The binder covered a helical surface of a DUF4142 domain-containing protein from Pseudomonadota. Methionines, alanines and other nonpolar side chains formed a long strip there, bordered by arginines, lysines and a histidine. Every structure and every verdict on binding below came from a computed prediction, not a measurement.

Target sequence: MATTTAMPITRQSIAAPHSRRPEMGEIKNTMKEALDTVAGMAGKMSAAATTSADSFVESAAIGDIYERTAAQIAMERASNFEVKAFAAKMLADHTTSTHQLEAGLEMNETRGVAAPPMEPDARRTRMLDHLAQAPEESLDATYLDQQVLAHEETATLMRNYARSGDNPQLVSFAEGTLPVVERHLAAAKDLRARI

Starting minibinder, 88 residues: DELAEEIDEFIDEVADAALETLEAVGEALENGDESVTVSVTLSLRGRTPDLTFHIDTASPWEQFYEAMYYLEDLGLEMIEEVLEEEDQ

The predicted pose of the binder on its target:
Amino acid sequence: MATTTAMPITRQSIAAPHSRRPEMGEIKNTMKEALDTVAGMAGKMSAAATTSADSFVESAAIGDIYERTAAQIAMERASNFEVKAFAAKMLADHTTSTHQLEAGLEMNETRGVAAPPMEPDARRTRMLDHLAQAPEESLDATYLDQQVLAHEETATLMRNYARSGDNPQLVSFAEGTLPVVERHLAAAKDLRARI
Amino acid sequence: DELAEEIDEFIDEVADAALETLEAVGEALENGDESVTVSVTLSLRGRTPDLTFHIDTASPWEQFYEAMYYLEDLGLEMIEEVLEEEDQ
């Protein structure tokens, strides 16, 4: 099909070759989000099998590192004010969760539990790279889609450890954290549906 | 347009390959297997790489993520190559 008479010269002859870059970025973002979805499924499988204190602490700490970092990216780059406000709440609440986990690890009941990692793992690093690379038009949705995946995984982690975990103090942490994670998840889903 | 549809289908194909690999890992863990080998083929505009992933169930998640991100990187490269050829 020819595009013979449809394009005025002022619209097309001056056009920079920018169509490739914005479309390339959005196409790439679609692939990255699809893979983040599969990664989230794997993360939930791993979380559902987590019963040792060392593995629980590692997963919980890395999840919080991801959440705090993702929130900072969204607070800076999100265009929707409600998304920025959600991100600010995520930064605050996951900072609180980090401190609560650290406090729990100072107790006699957690003596011998490995120290939490200080850096994200490879998967969370890739998720953060995906978010940082998201085009402006896609960032709000990408962040919230990641938030749904991450909170589903964390809810699974907290629920499973609360049920079957091997350290009573960390079970108490999981029990206390689960309702907060569930509220975050519901809020993320609601906001995603409205944007 | 035909290229956009082909790319959309290819993205689905990459995601399906990753999901197929994940399902194989899950099955191997459930069965108590020591490892699993997954073969996948991707296809876009005449380029058809065959991929084989070997995953030890002693550390399955790290190896699964490595395989999945290899698929992602290859898939993005293939898309970029096709889009650059269309612009030329």

The binder's first helix lay along the nonpolar strip, from target Thr30 to Met45. Its second helix ran alongside and also reached the polar border, including target Lys28, Arg123, Arg126 and His130. Each candidate was made from, and compared with, the best design up to that point, called the parent sequence.

## Candidate 1

Phe64Ala removed a ring in the second helix that had rested on target Ala42. The candidate ranked worse and was dropped. Ala64 made no lasting contact, the binder shifted, and its Ala18 and Leu22 lost packing against the strip. The ring may therefore have helped seat the first helix too.

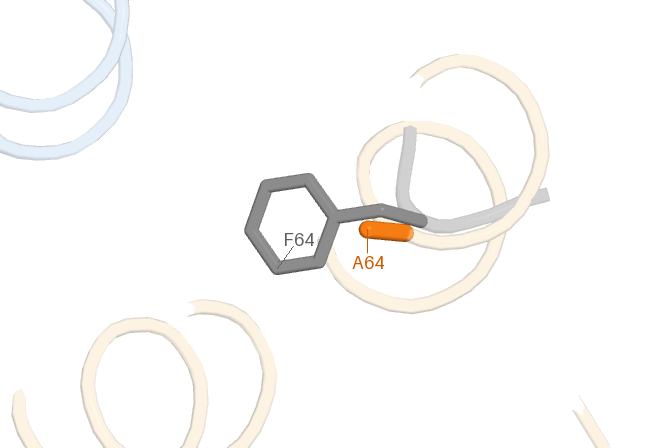
Phe64Ala is shown with the old binder laid onto the new pose, the old side chain gray and the new orange, while target residues, blue in other close-ups, are too distant to appear. Only one of the repeated predictions is pictured each time, with dashes for its possible hydrogen bonds; a bond that most other predictions lack is treated as absent in the text.

## Candidate 2

Ala15Leu + Leu22Asn altered the first helix, where Ala15 had grazed target Ala34 and Val38, and Leu22 had nestled among target Met41, Ala42 and Met45. The calculation disfavored the pair, so the parent sequence stood. Leu15 gained no firmer contact, and Asn22 only brushed the target's Ala42 and Met45. A polar amide probably suited this greasy patch poorly, although neither change was tested alone.

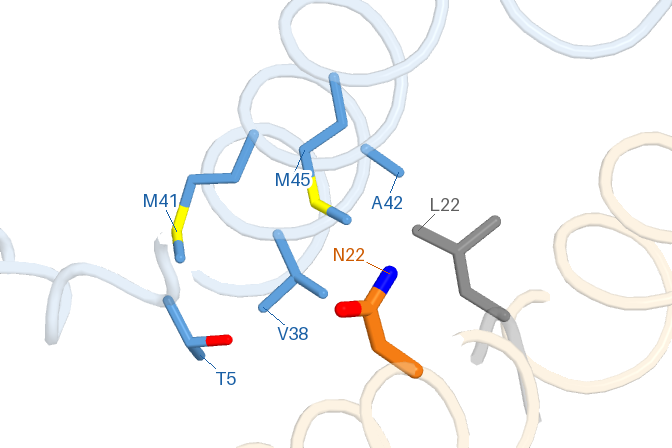
Leu22Asn is shown with target Val38, Met41, Ala42 and Met45.

## Candidate 3

Ile7Glu + Tyr65Asn + Met68Phe + Asp73Glu spanned both helices. Ile7 had skimmed target Ile27, Met68 had covered target Leu35, Val38 and Ala39, and Asp73 had formed a salt bridge with target Arg126. Tyr65 had lain against the target's Ala39, Ala42 and Arg123, hydrogen bonding to that arginine and to the Gly43 backbone.

The set was predicted to be very damaging and was discarded. In a shifted pose, Glu7 and Phe68 touched what their predecessors had, but Asn65 kept only packing against target Arg123, and Glu73 lost the salt bridge. The missing polar bonds were plausible causes, though blame could not be apportioned.

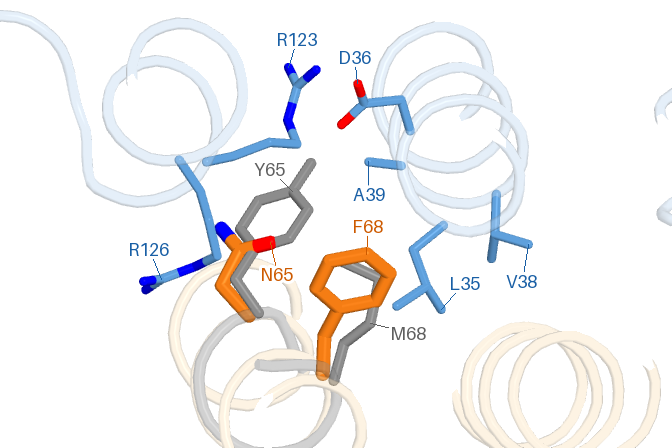
Met68Phe and Tyr65Asn appear near target Leu35, Val38, Ala39 and Arg123, with the old binder laid onto the new pose.

## Candidate 4

Trp61Tyr reduced a ring system in the second helix that had contacted target Ala42, Met45 and Ser46. This was predicted to be helpful and was carried forward. Tyr61 still met the target's Met45 and Ser46, and binder Phe64 now reached target Val38. The smaller ring perhaps let its neighbor settle more closely.

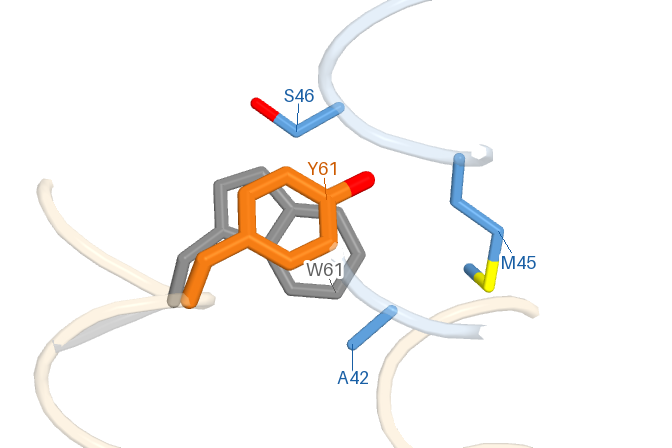
Trp61Tyr is shown beside target Ala42, Met45 and Ser46.

## Candidate 5

Tyr65Arg replaced the ring that had covered target Ala39 and Ala42 and hydrogen bonded to target Gly43 and Arg123. It ranked far worse and was not kept. The binder could no longer be placed reliably, leaving its contacts unknown. Losing the ring while bringing positive charge near the target's arginines was a likely cause.

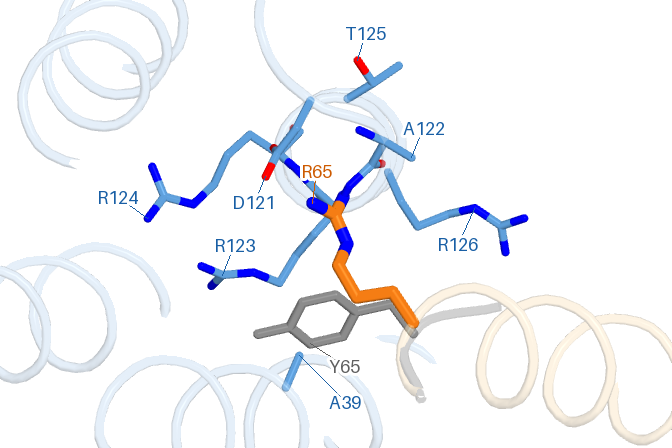
Tyr65Arg is laid onto the earlier pose, near target Ala39, Arg123 and Arg126.

## Candidate 6

Pro49Glu changed a position in the binder's second strand that had no stable contact with the target. The calculation favored it, and it entered the parent sequence. Glu49 also stayed off the interface, so contacts did not explain the gain.

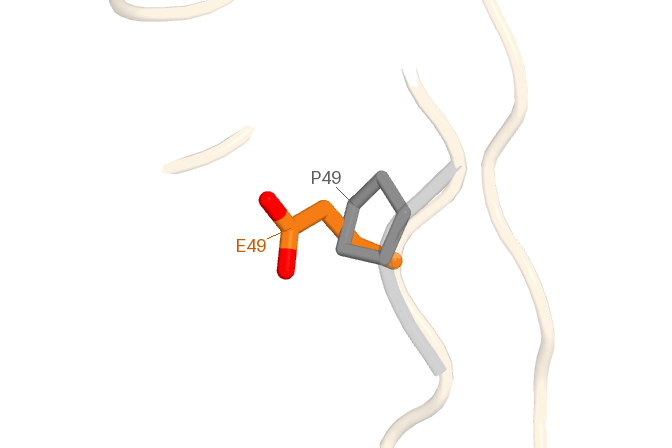
Pro49Glu is shown with no target residue near enough to draw.

## Candidate 7

Ala15Lys + Tyr61Ala + Tyr65Thr + Met68Ala lengthened a side chain in the first helix and shortened three in the second. Ala15 had lightly touched target Ala34 and Val38, Tyr61 had met target Met45 and Ser46, Tyr65 had linked target Gly43 and Arg123, and Met68 had covered target Leu35, Val38 and Ala39.

The combination was predicted to be harmful and was set aside. Lys15 packed against target Ala34 and Val38, but Ala61 lost contact, Thr65 retained only packing with target Arg123, and Ala68 scarcely reached target Leu35. Removing both rings may have outweighed any benefit.

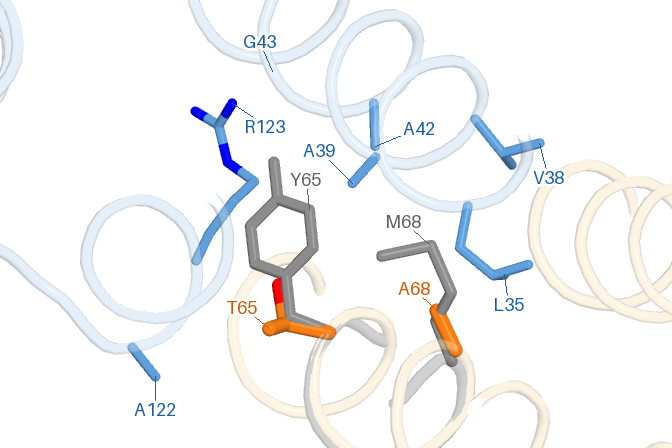
Tyr65Thr and Met68Ala are shown with target Leu35, Val38, Ala39, Ala42 and Arg123.

## Candidate 8

Phe64Ala was tried on the current parent sequence, where the ring touched target Val38 as well as Ala42. The calculation strongly disfavored it, and phenylalanine stayed. Ala64 fell out of contact, binder Ala18 lost target Val38, and binder Leu22 lost target Met41 and Met45. The penalty exceeded that in candidate 1, possibly because the ring now did more packing.

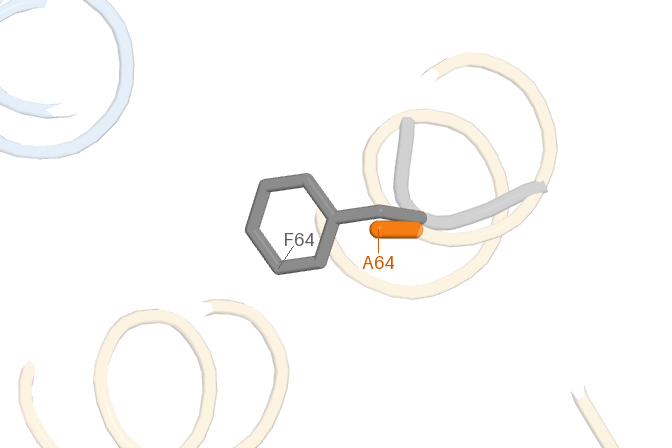
Phe64Ala appears with the old binder laid onto the new pose and no target residue within drawing range.

## Candidate 9

Tyr61Met put a flexible chain in place of the ring lying on target Met45 and Ser46. The candidate ranked worse, leaving tyrosine in place. Met61 touched target Ala42 instead of those two residues. Both tryptophan and tyrosine had reached them, suggesting that a broad, rigid ring suited this end of the strip.

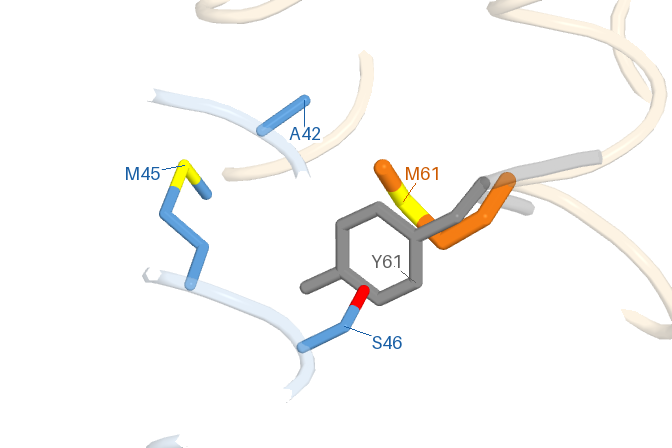
Tyr61Met is shown beside target Ala42, Met45 and Ser46.

## Candidate 10

His54Thr altered another residue of the second strand without a persistent target partner. It was predicted to be advantageous and was adopted. Thr54 had no partner either, but binder Phe10 now met target Met31, and binder Val14 met target Leu35. Threonine generally suits strands, so an indirect effect through the fold was conceivable.

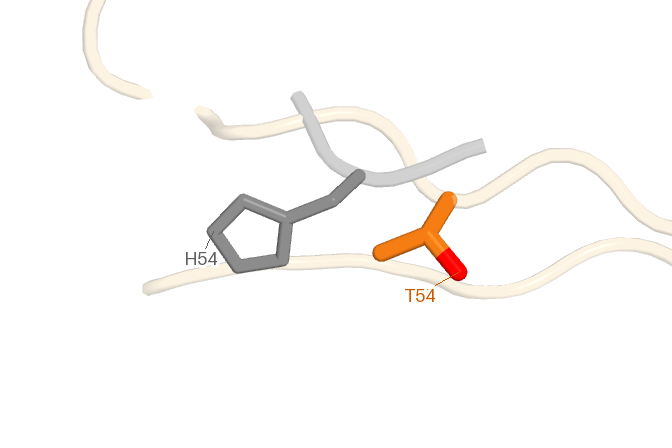
His54Thr is shown with no target residue close enough to include.

## Candidate 11

Glu80Trp exchanged an acid in the second helix that had leaned on target Lys28 and formed a salt bridge with it. The change was predicted to be very harmful and was rejected. Trp80 lay on target Met24, which binder Leu83 no longer reached, and the contacts just gained by binder Phe10 and Val14 vanished. The bulky ring seemingly displaced useful packing while sacrificing a charge pair.

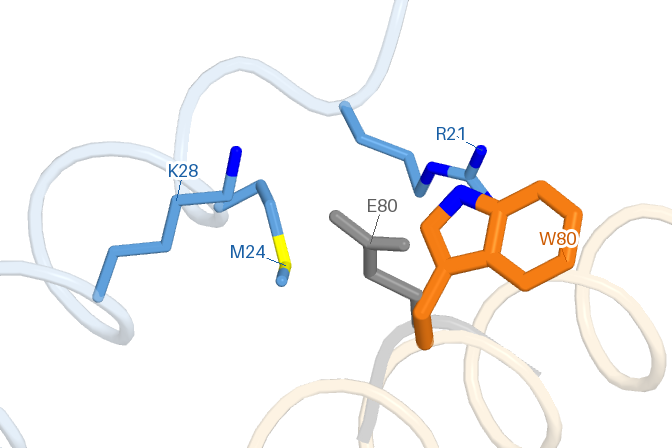
Glu80Trp is shown with target Arg21, Met24 and Lys28.

## Candidate 12

Glu72His + Asp73Trp + Glu86Tyr + Asp87Tyr replaced four acids in the second helix. Glu72 and Asp73 had both paired with target Arg126, and Glu72 had also touched target Leu35 and hydrogen bonded to target His130. The other two had no consistent partner.

The candidate ranked far worse and went no further. No dependable placement emerged, so new contacts could not be read. Removing both acids facing target Arg126 was the likeliest explanation, though it was not tested separately.

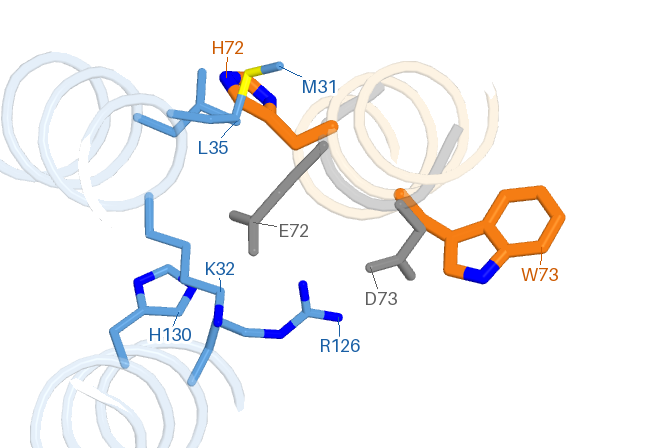
Glu72His and Asp73Trp are laid onto the earlier pose, near target Leu35, Arg126 and His130.

## Candidate 13

In Tyr69Asp + Asp87Ser, both in the second helix, the tyrosine had rested against target Arg123 and Arg126, while the aspartate had been free of lasting contact. The pair was strongly disfavored by the calculation and was dropped. Asp69 gained a salt bridge to target Arg126 but lost target Arg123, and Ser87 remained unengaged. Aromatic rings can stack against arginine, and the new charge pair apparently failed to replace such packing, though the serine might have contributed.

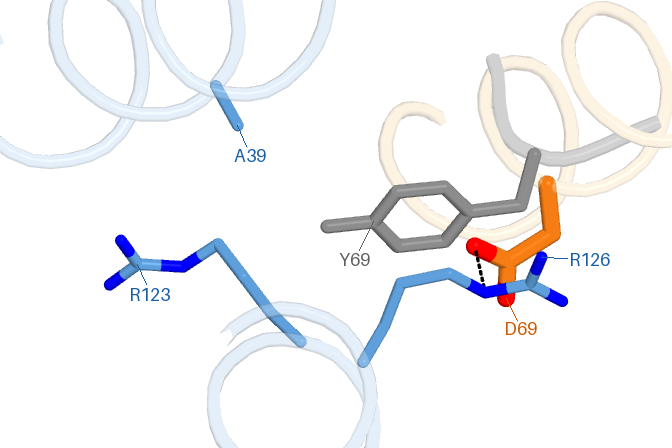
Tyr69Asp is shown with target Ala39, Arg123 and Arg126.

## Candidate 14

Tyr65Asp placed an acid where the ring had joined the target's Ala39, Ala42 and Gly43 to its Arg123. This was predicted to be damaging, and the parent sequence stood. Asp65 touched target Arg123 and formed a salt bridge with target Arg126, but the tyrosine's hydrogen bonds disappeared. The pose moved, costing binder Phe64 and Met68 some packing. Since neither charge could substitute here, tyrosine's combination of reach, ring and hydroxyl probably mattered.

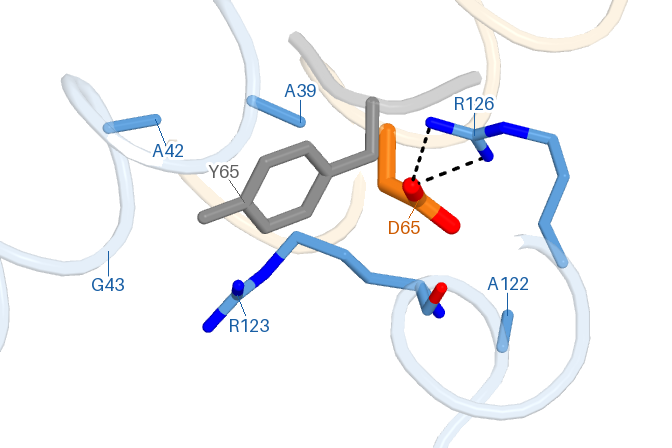
Tyr65Asp is shown with target Ala39, Ala42, Gly43, Arg123 and Arg126.

## Candidate 15

Asp50Asn + Met68Ala combined a strand position outside the interface with the methionine lying across target Leu35, Val38 and Ala39. The candidate ranked better and became the parent sequence. Asn50 made no stable contact, and Ala68 merely brushed target Leu35. Binder Ile7 gained target Ile27 and binder Glu72 gained target Lys32, while binder Phe10 and Val14 lost some packing. A smaller side chain may have let the helices resettle, but neither change could be credited alone.

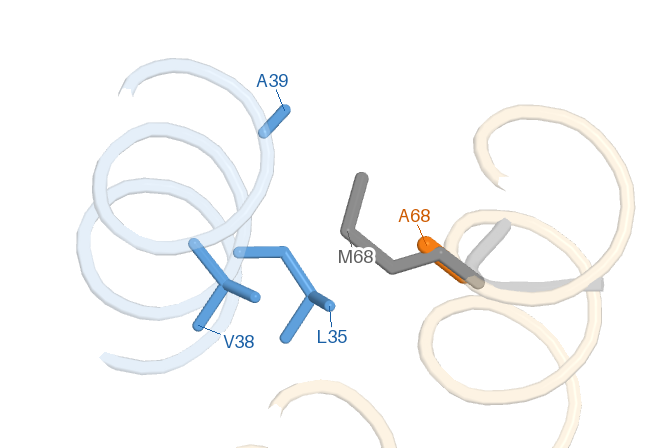
Met68Ala is shown facing target Leu35, Val38 and Ala39.

## Candidate 16

Asp87Ile changed the end of the second helix, where the aspartate by now formed a salt bridge with target Arg21. The calculation disfavored it, so the acid was retained. Ile87 found no lasting partner, and the lost charge pair probably accounted for the result.

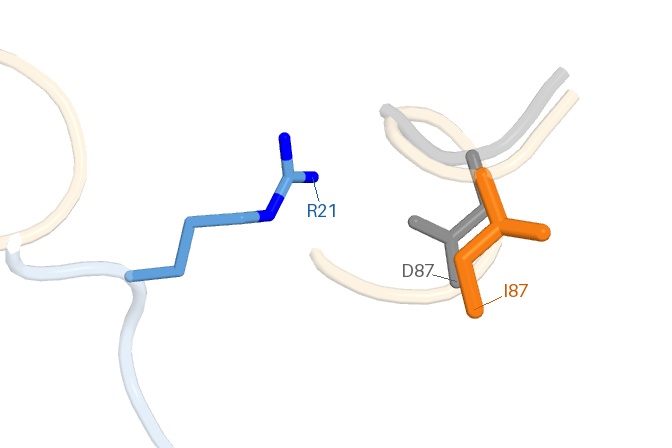
Asp87Ile is shown near target Arg21.

## Candidate 17

Ala15Lys + Arg47Leu + Thr48Ile + Leu83Ile involved both helices and the second strand. Ala15 had grazed target Ala34 and Val38, Leu83 had rested on target Met24, and the strand residues had no regular partners.

Together the changes were predicted to be helpful, and all were kept. Lys15 packed against target Ala34 and Val38, presumably through its hydrocarbon stem. Ile83 still met target Met24, and the strand residues stayed off the interface. The lysine's packing was a plausible contributor, but it was never isolated and had not rescued candidate 7.

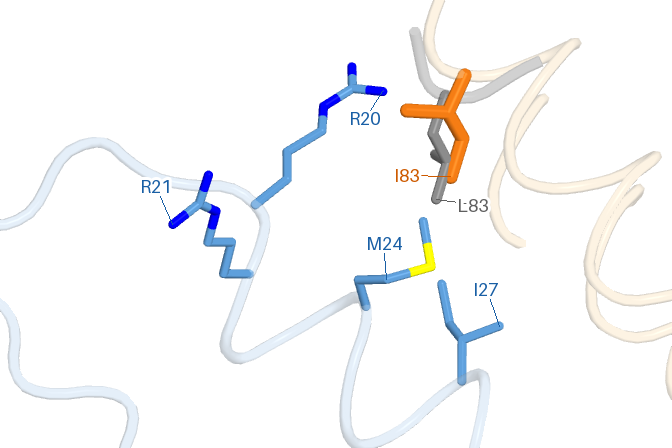
Leu83Ile is shown with target Arg20, Arg21, Met24 and Ile27.

## The resulting design

Candidate 17 was the best overall and ranked far better than the start, with a confidently predicted interface. It carried Ala15Lys + Arg47Leu + Thr48Ile + Pro49Glu + Asp50Asn + His54Thr + Trp61Tyr + Met68Ala + Leu83Ile.

Final sequence: DELAEEIDEFIDEVKDAALETLEAVGEALENGDESVTVSVTLSLRGLIENLTFTIDTASPYEQFYEAAYYLEDLGLEMIEEVIEEEDQ

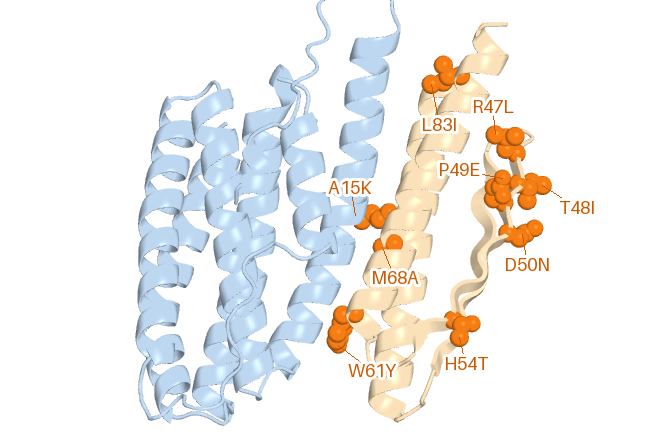
The final complex is shown with the target pale blue, the binder pale orange and the side chains that differ from the start as orange spheres.

The predictions favored a cluster of aromatic residues on the binder's second helix: Tyr61 against target Met45 and Ser46, Phe64 against target Val38 and Ala42, Tyr65 hydrogen bonding to target Gly43 and Arg123, and probably Tyr69 against target Arg123 and Arg126. Along the nonpolar strip, the preferred design offered hydrocarbon from binder Ile7, Ile11, Val14, Leu22 and the stem of Lys15, while alanine sufficed at position 68.

At the charged border, the predictions favored binder acids: Glu80 for target Lys28, Asp87 for target Arg20 or Arg21, and, on evidence from combined changes only, Glu72 and Asp73 for target Arg126. They argued against stripping the aromatic rings, making Leu22 polar, replacing paired acids with bulky nonpolar groups, or trading a well-placed tyrosine for a charge, even one that formed a new salt bridge.